The starting design is an antibody Fv modelled against a bacterial 2OG-Fe(II) oxygenase. Both the structures and the effects on binding described here are computed, not measured.

Target sequence: MTEPLIKPFAHPVNDTLMRALFFPNEFSPEECQRLQAIPADADLTRHYQQIAAQDMPVYTQNGRFESELLPYQPQNEWLFDRLGKILQSVNQDYYQFELGNLAGTQRVNFGPGDYLDWHLELGEGLFSLRKISLILFLSPASEYTGGKLEIGSSSQRHQNQSQGSLLIFPAYFMTRIHAVQSGKLAFLQTWVHGKNPFA

Starting design: VH: EVKLVESGGGLVKPGGSLKLSCAASGFTVSDYDMSWVRQTADKRLEWVASITTGGTTYYSGSVKGRFTISRDIARNILYLQMSSLRSEDTAMYYCARDFWLIPIMAYWGQGTLVTVSA VL: DVVVTQTPLSLPVSLGDQASISCRSSQSLLGSDGEIYLEWYLQKPGQSPKLLIYKVYGRYSGVPDRFSGSGSGTDFTLKISRVEAEDLGVYYCFQVLNYPRTFGGGTKLEIK

Backbone model:
């Protein structure tokens, strides 16, 4: 009887730590419409905005956009269950970070003139705990112009932003969103925190 | 529709044993953390035990060593095996569905009464 | 163990009044993810407890906007802006940061 060869890292080297992951067509257009219709929670949104104003000032200093937090409720359980399973699988297969809980789920909107310049998902205080960011594109690409998302320093590196696609990346990646020229770019964004910062 | 139905409560003597069941429908018990919560006659609530999706168990100090939480995934049933029962274990026992990402108990059963009396 | 203390134990009100219930934790409920792990439950007579508020501020589905939660790492408040007859019952705060998870002693909201 032969056992399968098991080759864990003898030394913990993981080249996937420098890779953003893209998953096309993970959510249907109908699911994206459902997500856009979820009522936001004003109390959660206000609490988040107060913390972000102190600890993630880049959002207001180098950006203009709207965001609002989505509540955990029976009609939204399918979303949170699905995101949790995806994030757990991605972390197990790729990043292998020490993870805690999902930290807020936001609907983010960029109308004409809205943008977010180069930033990390990491910040001070609570934002130092972020490990993984997930973006789910909600609006069809035909509904807006501009609003291109980039990862890294090259302005020629544009991500596919088709409706229903997921973009997942470690919180230490630089991203920006170019100004929207017309229409509305909408996406859902969530993060998984660790029990401790990367340090 | 998520539904939880407890059963197995009744009258038992001190030092006795009892096994509670919680029949779940509308979801799979292994996809969620599951909990038992009890309420005494004075209306105080006490968390009793939890089992995670991965099978890890936690107990309150008042029941640790005497109670065992378990589940039968094939039948979709959560259990609470109670042993060495005491009069202070007299309570309404609720089954609740929990969630590992956002720890909330949004779904509860209607409860089953356990009375421990000589 | 984290001790959670509620005040008052009984809160008589008239319909239409504002009600305020306090909850204090012996330890901070701020988790490593930056969220605060305190919940509020209501148990109406003859019913199981029902979730009202999670993570201090979040209203669960079906909870009217007259209910609001506030607080910080150790001190929390549930407010009802205009008490209605269906709000009567016993209110519990509940910490879910640490095992064992612990309830407050309860606050009975009742009509004068």
């Amino acid at each position: 009887m032969t056992e399968p060869l098991i080759k864990p890292f003898a030394h913990p080297v993981n080249d996937t730590l420098m890779r953003a992951l893209f998953f096309p067509n993970e959510f249907s257009p109908e699911e994206c419409q459902r997500l856009q219709a979820i009522p936001a929670d004003a109390d959660l949104t206000r609490h988040y905005q107060q913390i972000a104003a102190q600890d993630m000032p880049v959002y207001t200093q180098n950006g203009r956009f709207e965001s609002e937090l989505l509540p955990y409720q029976p009609q939204n359980e399918w979303l949170f269950d699905r995101l949790g399973k995806i994030l757990q699988s991605v972390n197990q297969d790729y990043y292998q970070f020490e993870l805690g809980n999902l930290a807020g789920t936001q609907r983010v909107n960029f109308g004409p003139g809205d943008y977010l310049d180069w930033h990390l998902e990491l910040g001070e205080g609570l934002f130092s705990l972020r490990k993984i960011s997930l973006i789910l594109f909600l609006s069809p690409a035909s509904e807006y112009t501009g609003g291109k998302l980039e990862i890294g320093s090259s302005s020629q590196r544009h991500q596919n932003q088709s409706q229903g696609s997921l973009l997942i990346f470690p919180a230490y990646f630089m991203t920006r969103i170019h100004a929207v020229q017309s229409g509305k770019l909408a996406f859902l964004q969530t993060w998984v925190h660790g029990k401790n910062p990367f340090a | 529709e998520v539904k939880l139905v407890e059963s197995g409560g009744g009258l038992v003597k001190p030092g006795g044993s009892l096994k509670l069941s919680c029949a779940a429908s509308g979801f799979t018990v292994s996809d969620y953390d599951m909990s038992w919560v009890r309420q005494t006659a004075d209306k105080r609530l006490e968390w009793v035990a939890s089992i995670t999706t991965g099978g890890t168990t936690y107990y309150s100090g008042s029941v640790k060593g005497r109670f065992t939480i378990s589940r039968d995934i094939a039948r979709n049933i959560l259990y609470l095996q109670m042993s060495s029962l005491r009069s202070e274990d007299t309570a309404m026992y609720y089954c609740a569905r929990d969630f590992w990402l956002i720890p909330i108990m949004a779904y509860w059963g209607q409860g089953t009464l356990v009375t421990v009396s000589a | 163990d984290v001790v959670v203390t509620q005040t008052p134990l009984s809160l008589p009100v008239s319909l239409g009044d504002q009600a305020s219930i306090s909850c204090r934790s012996s330890q901070s409920l701020l988790g490593s993810d930056g969220e605060i792990y305190l919940e509020w439950y209501l148990q109406k007579p003859g019913q199981s407890p029902k979730l009202l508020i999670y993570k201090v501020y979040g209203r669960y589905s079906g909870v009217p906007d007259r209910f609001s939660g506030s607080g910080s790492g150790t001190d929390f408040t549930l407010k009802i802006s205009r008490v209605e007859a269906e709000d009567l019952g016993v209110y519990y705060c509940f910490q879910v940061l640490n095992y064992p998870r612990t309830f407050g002693g309860g606050t009975k909201l009742e009509i004068k």

Numbering is sequential along each chain. Binder residues are labelled heavy or light, and unlabelled residues belong to the target.

CDR-H3 lies across a helical face of the target and its neighbouring loops. Heavy Phe99 and heavy Ile102 pack against Tyr72 and Phe80, heavy Trp100 and heavy Leu101 cover Gly84, and heavy Arg97 forms a salt bridge with Glu77. CDR-L2 and the adjacent framework meet Asp43, Leu44, His47 and the stretch from Tyr72 to Pro74, while CDR-L1 reaches Asn101, Leu126 and His193. Each step edits the incumbent, the best design so far, and is judged against it.

## Step 1: light 58 and 61

The edits are light Gly58→Lys/Ser61→Arg, both in CDR-L2. The glycine grazes Asp41 and Leu44, and the serine rests on Pro74. When the pair is applied, predicted binding weakens, and the incumbent stays. The variant has no reliable pose, so its contacts cannot be read. Two long cationic side chains may be too much for sites that held small ones.

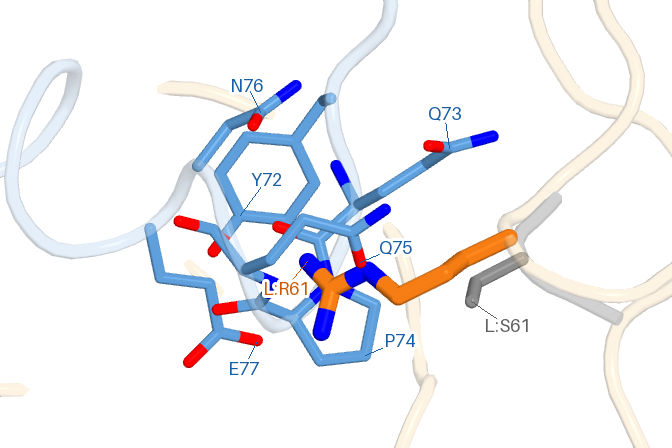
Light Ser61→Arg is laid onto the earlier pose near Gln73, Pro74 and Gln75, with the old side chain gray, the new one orange and target residues blue. Dashes in these pictures mark polar contacts in a single prediction; the discussion ignores those that don't recur across predictions.

## Step 2: heavy 104 and light 57

In heavy Ile104→Asn/light Tyr57→Asn, the CDR-H3 isoleucine starts against Tyr72 and the CDR-L2 tyrosine against Asp43 and His47. The pair probably leaves the binder holding less tightly in the model, and it is dropped. Again the placement is uncertain. Short polar amides plausibly replace nonpolar packing poorly, though either edit could be responsible.

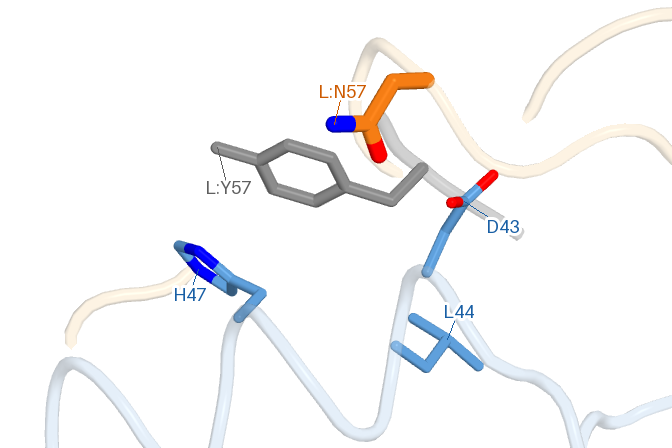
Light Tyr57→Asn is shown with Asp43, Leu44 and His47.

## Step 3: heavy 32 and light 35

Heavy Tyr32→Lys/light Glu35→Asp alters a CDR-H1 residue that hydrogen-bonds to Asp81 and a CDR-L1 residue that brushes Ala103 and Gly104. The variant is predicted to engage the target far more strongly and becomes the incumbent. Heavy Lys32 forms salt bridges with Glu77 and Asp81, while light Asp35 makes no stable contact. CDR-H3 gains packing on Gln73, Glu77 and Asp81, although heavy Leu101 leaves Leu102. A positive charge between two carboxylates is the likeliest explanation, but the edits are not tested separately.

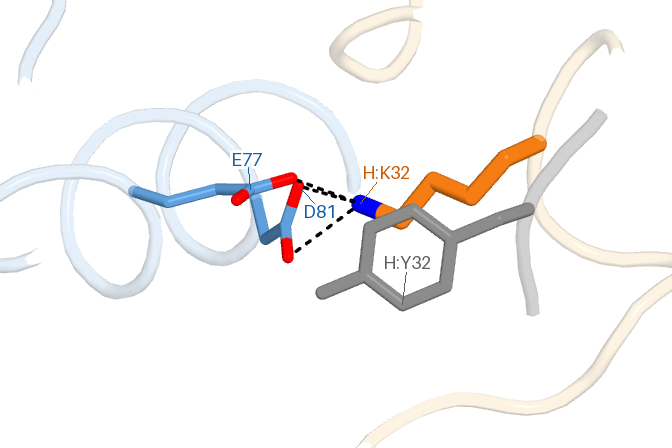
Heavy Tyr32→Lys is shown with Glu77 and Asp81.

## Step 4: light 32 and 61

Light Ser32→Thr/Ser61→Thr adds a methyl group at each site. The first serine, in CDR-L1, skims Leu126, Leu129, His193 and Gly194; the second packs on Pro74 and bonds through its backbone to Gln73. With these edits, binding should persist about unchanged in the model, so the incumbent stands. Light Thr32 gains a backbone hydrogen bond to His193 and packs on Lys195, while light Thr61 trades its hydrogen bond for packing on Gln73. Both sites appear to tolerate modest growth.

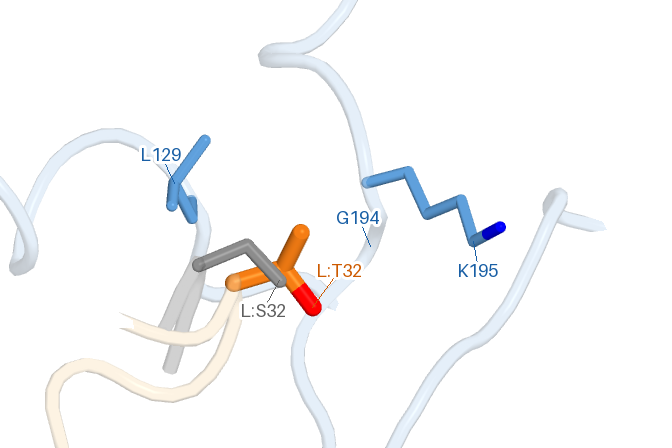
Light Ser32→Thr is shown with Leu129, Gly194 and Lys195.

## Step 5: heavy 100 and light 31

The edits are heavy Trp100→Leu/light Gly31→Asn. The tryptophan spans Asp81, Gly84, Lys85 and Gln88, whereas the CDR-L1 glycine hardly reaches Leu126. The pair is expected to leave the binder attached more tightly, and both edits are carried forward. Heavy Leu100 keeps all but Gln88, which heavy Leu101 takes up, and heavy Asp31 gains a salt bridge with Lys85. Light Asn31 remains marginal. The smaller leucine may let its neighbours settle against the helix, though the gain belongs to the pair.

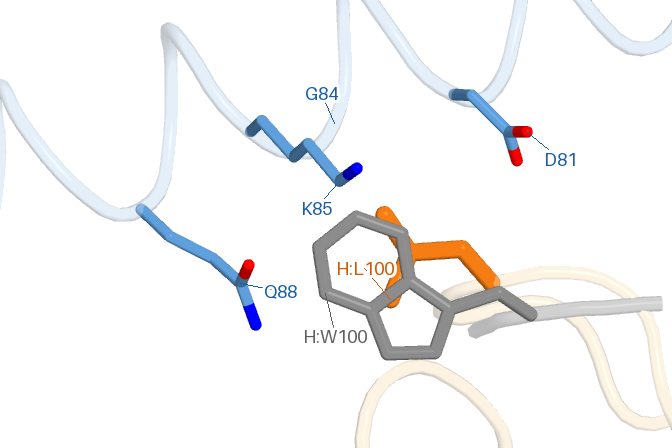
Heavy Trp100→Leu is shown with Asp81, Gly84, Lys85 and Gln88.

## Step 6: light 59

Light Arg59→Tyr replaces a CDR-L2 residue that now has a salt bridge with Asp43 and a backbone hydrogen bond to Gln73. The variant engages the target about as strongly as the incumbent in the prediction and is not kept. The tyrosine packs on and hydrogen-bonds to Asp43, and its backbone bonds to Asp41 and Gln73. Light Ser32 and light Lys55 lose hydrogen bonds, so gains and losses may cancel.

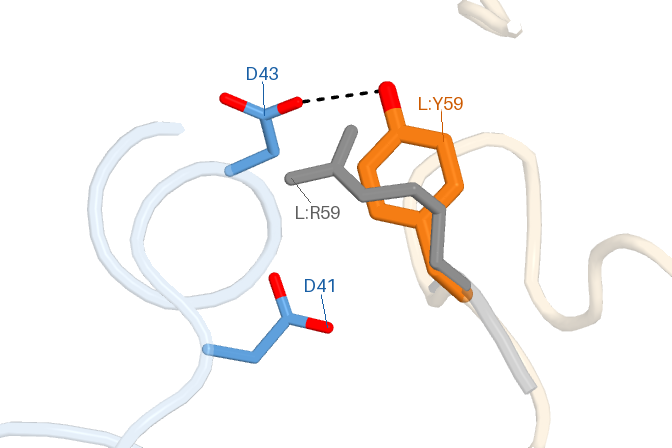
Light Arg59→Tyr is shown with Asp41 and Asp43.

## Step 7: light 57

Light Tyr57→Leu changes the side chain lying on Asp43 and His47. When it is applied, computed binding holds roughly steady, and the incumbent remains. Leucine retains both contacts, although light Arg59 loses its salt bridge. The site seems to accept nonpolar bulk without requiring a ring or hydroxyl.

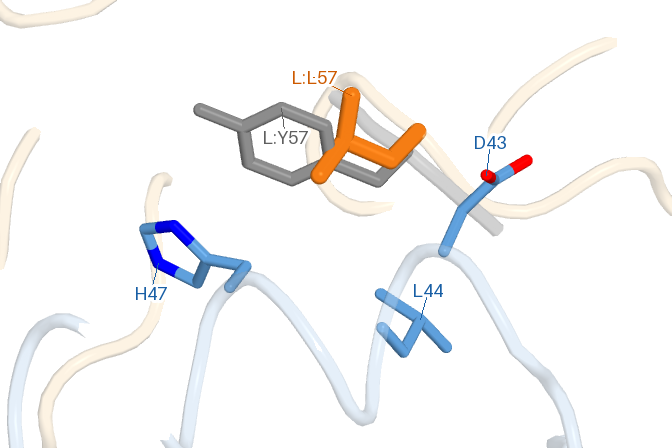
Light Tyr57→Leu is shown with Asp43, Leu44 and His47.

## Step 8: light 32

Light Ser32→Tyr enlarges a residue that now packs on Leu129 and hydrogen-bonds with His193 and Gly194. The edit probably leaves modelled binding about as tight, and it is set aside. The ring spreads over Gly100, Asn101 and His193 through Lys195, and the hydroxyl bonds to the backbone of Asn101. The broader footprint may merely compensate for the serine's lost contacts.

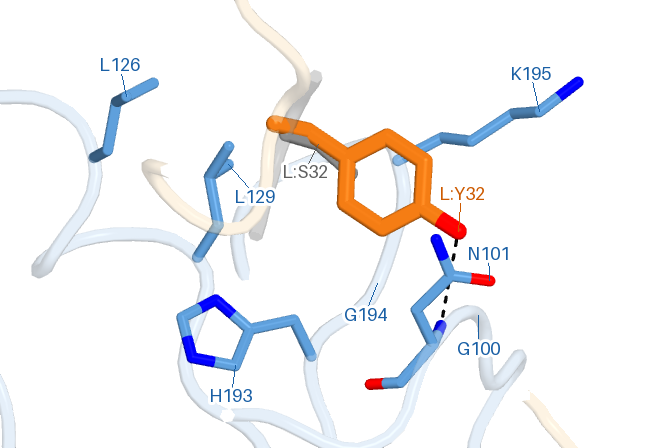
Light Ser32→Tyr is shown with Gly100, Asn101, His193, Gly194 and Lys195.

## Step 9: heavy 101 and light 32

Heavy Leu101→Trp/light Ser32→Trp introduces two indoles. The leucine packs on Gly84, Gln88 and Leu102, sharing a backbone hydrogen bond with the last; the serine meets Leu129, His193 and Gly194. The variant is predicted to engage the target less strongly and is discarded. Heavy Trp101 keeps the packing but loses the backbone bond, heavy Phe99 leaves Phe80, and heavy Leu100 leaves Gly84. Light Trp32 covers much the same surface as the tolerated tyrosine, which suggests that crowding in CDR-H3 is the cause.

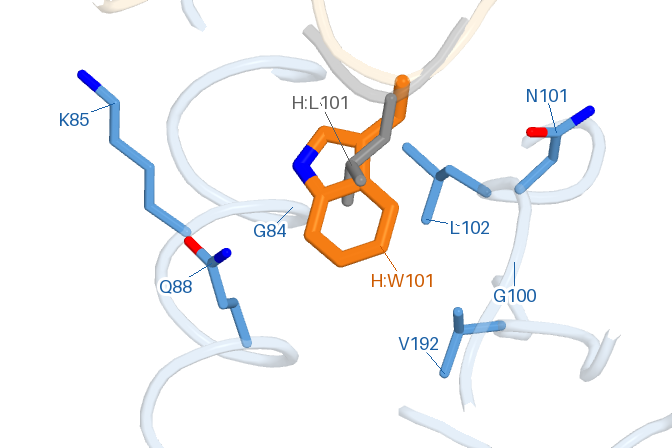
Heavy Leu101→Trp is shown with Gly84, Gln88 and Leu102.

## Step 10: heavy 32 and light 31

In heavy Lys32→Ile/light Asn31→Trp, the lysine starts paired with Glu77 and Asp81, and the asparagine just brushes Asn101 and Leu126. When both edits are applied, predicted binding weakens sharply, and neither is retained. Heavy Ile32 has no lasting contact. Light Trp31 packs on Asn101, while its neighbours lose contacts with His193 and Gly194. Together with step 3, this points to the lost charge, although the tryptophan may contribute.

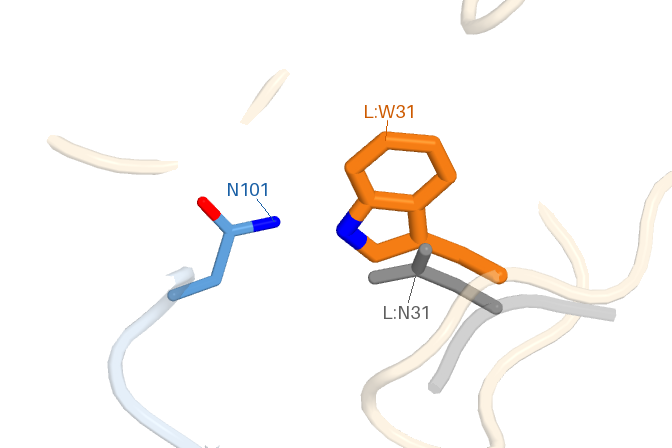
Light Asn31→Trp is shown with Asn101.

## Step 11: light 37

Light Tyr37→Asn shortens a CDR-L1 residue that hydrogen-bonds to Asn101. The edit is expected to leave the binder holding more tightly, and the variant becomes the incumbent. Light Asn37 makes no persistent contact, but heavy Leu101 now packs on Asn101 and heavy Phe99 regains Gln73. Light-chain contacts with Gln73, His193 and Gly194 are lost. Removing the ring may let CDR-H3 seat better, though the contacts alone do not settle this.

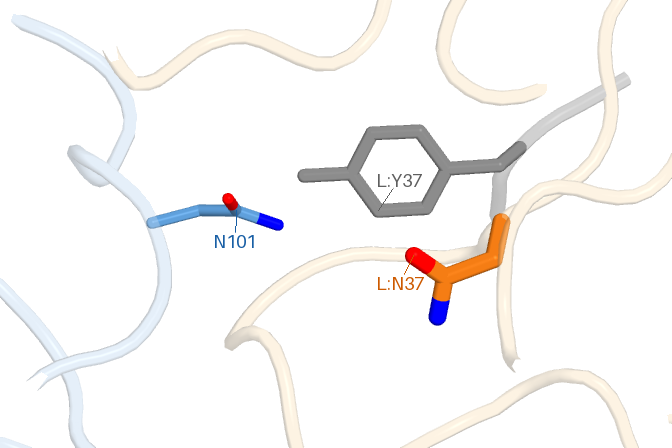
Light Tyr37→Asn is shown with Asn101.

## Step 12: heavy 101 and light 30

The edits are heavy Leu101→Gln/light Leu30→Ile. The heavy leucine fits among Gly84, Gln88, Asn101 and Leu102, while the light one, in CDR-L1, no longer holds the target. The variant engages the target far less strongly in the model, and the incumbent stays. Neither new residue makes a steady contact, and packing on Glu77, Lys85 and Leu102 falls away elsewhere. Placing a polar amide at a site of nonpolar packing is the probable cause.

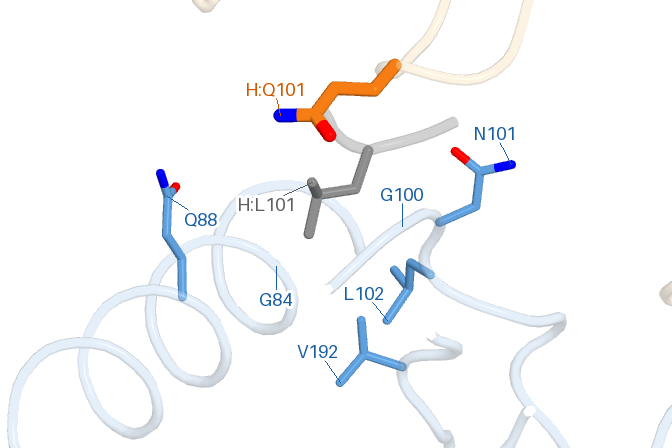
Heavy Leu101→Gln is shown with Gly84, Gln88, Asn101 and Leu102.

## Step 13: heavy 101 and 102

Heavy Leu101→Tyr/Ile102→Val edits the same leucine and its neighbour, which packs on Tyr72, Phe80 and Leu102. With this pair applied, computed binding weakens, and the variant is dropped. The tyrosine keeps Gly84, Gln88 and the backbone bond but no longer packs on Asn101 or Leu102. The valine reaches only Tyr72. Shape seems to matter as well as hydrophobicity, although the two effects cannot be separated.

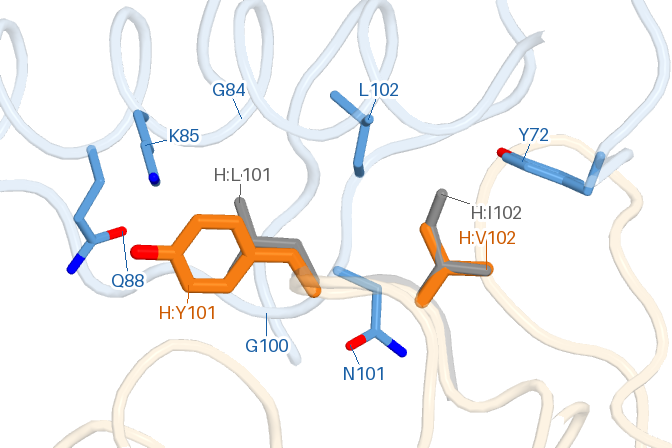
Heavy Leu101→Tyr/Ile102→Val is shown with Tyr72, Gly84, Gln88, Asn101 and Leu102.

## Step 14: light 35 and 54

In light Asp35→Ile/Tyr54→Asp, the aspartate initially grazes Leu126, while the framework tyrosine packs on Leu44 and Tyr72 and bonds to the latter's backbone. The pair probably loosens modelled binding, and it is not adopted. Light Ile35 only skims Tyr72. Light Asp54 still touches Tyr72 but loses Leu44 and the hydrogen bond. A short carboxylate near Asp41 and Asp43 is plausibly a poor substitute for the ring.

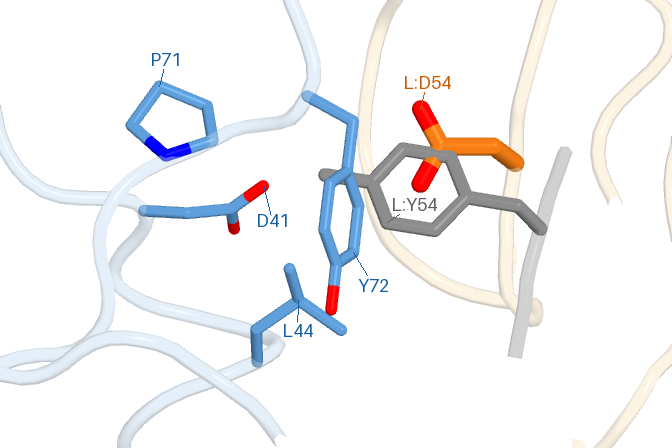
Light Tyr54→Asp is shown with Asp41, Leu44, Pro71 and Tyr72.

## The resulting design

The best design is the incumbent from step 11, carrying heavy Tyr32→Lys/Trp100→Leu and light Gly31→Asn/Glu35→Asp/Tyr37→Asn. It is predicted to bind far better than the start, with a confidently modelled interface.

Final design: VH: EVKLVESGGGLVKPGGSLKLSCAASGFTVSDKDMSWVRQTADKRLEWVASITTGGTTYYSGSVKGRFTISRDIARNILYLQMSSLRSEDTAMYYCARDFLLIPIMAYWGQGTLVTVSA VL: DVVVTQTPLSLPVSLGDQASISCRSSQSLLNSDGDINLEWYLQKPGQSPKLLIYKVYGRYSGVPDRFSGSGSGTDFTLKISRVEAEDLGVYYCFQVLNYPRTFGGGTKLEIK

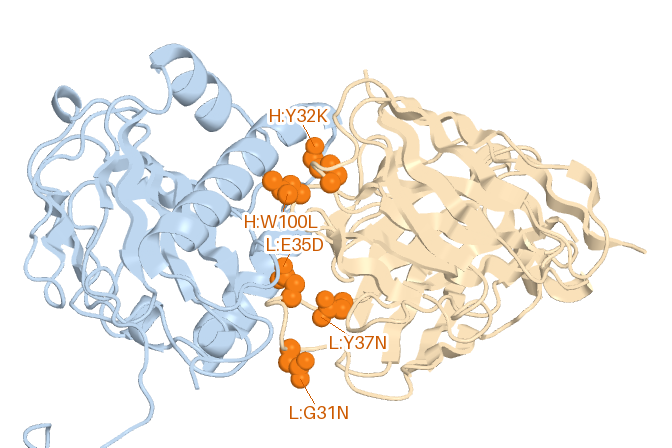
The whole final complex is shown with the target pale blue, the binder pale orange and the side chains that differ from the start as orange spheres.

The predictions favor positive charge facing the target's acidic helix: in the final model, heavy Lys32 pairs with Asp81 and heavy Arg97 with Glu77. Beside them, they favor a close-fitting hydrophobic CDR-H3, with heavy Phe99, Ile102 and Ile104 around Tyr72, and leucines at heavy 100 and 101 over Gly84. On the light chain they support keeping Tyr54 against Leu44 and Tyr72, tyrosine or leucine at 57, and asparagine over tyrosine at 37. Light 32 and 59 accept substitutions without evident benefit.

The changes to avoid, all inferred from paired edits, are removing the charge at heavy 32, putting aromatic or polar residues at heavy 101, shortening heavy 102, placing short polar side chains at heavy 104 or light 54 and 57, and adding long cations at light 58 and 61.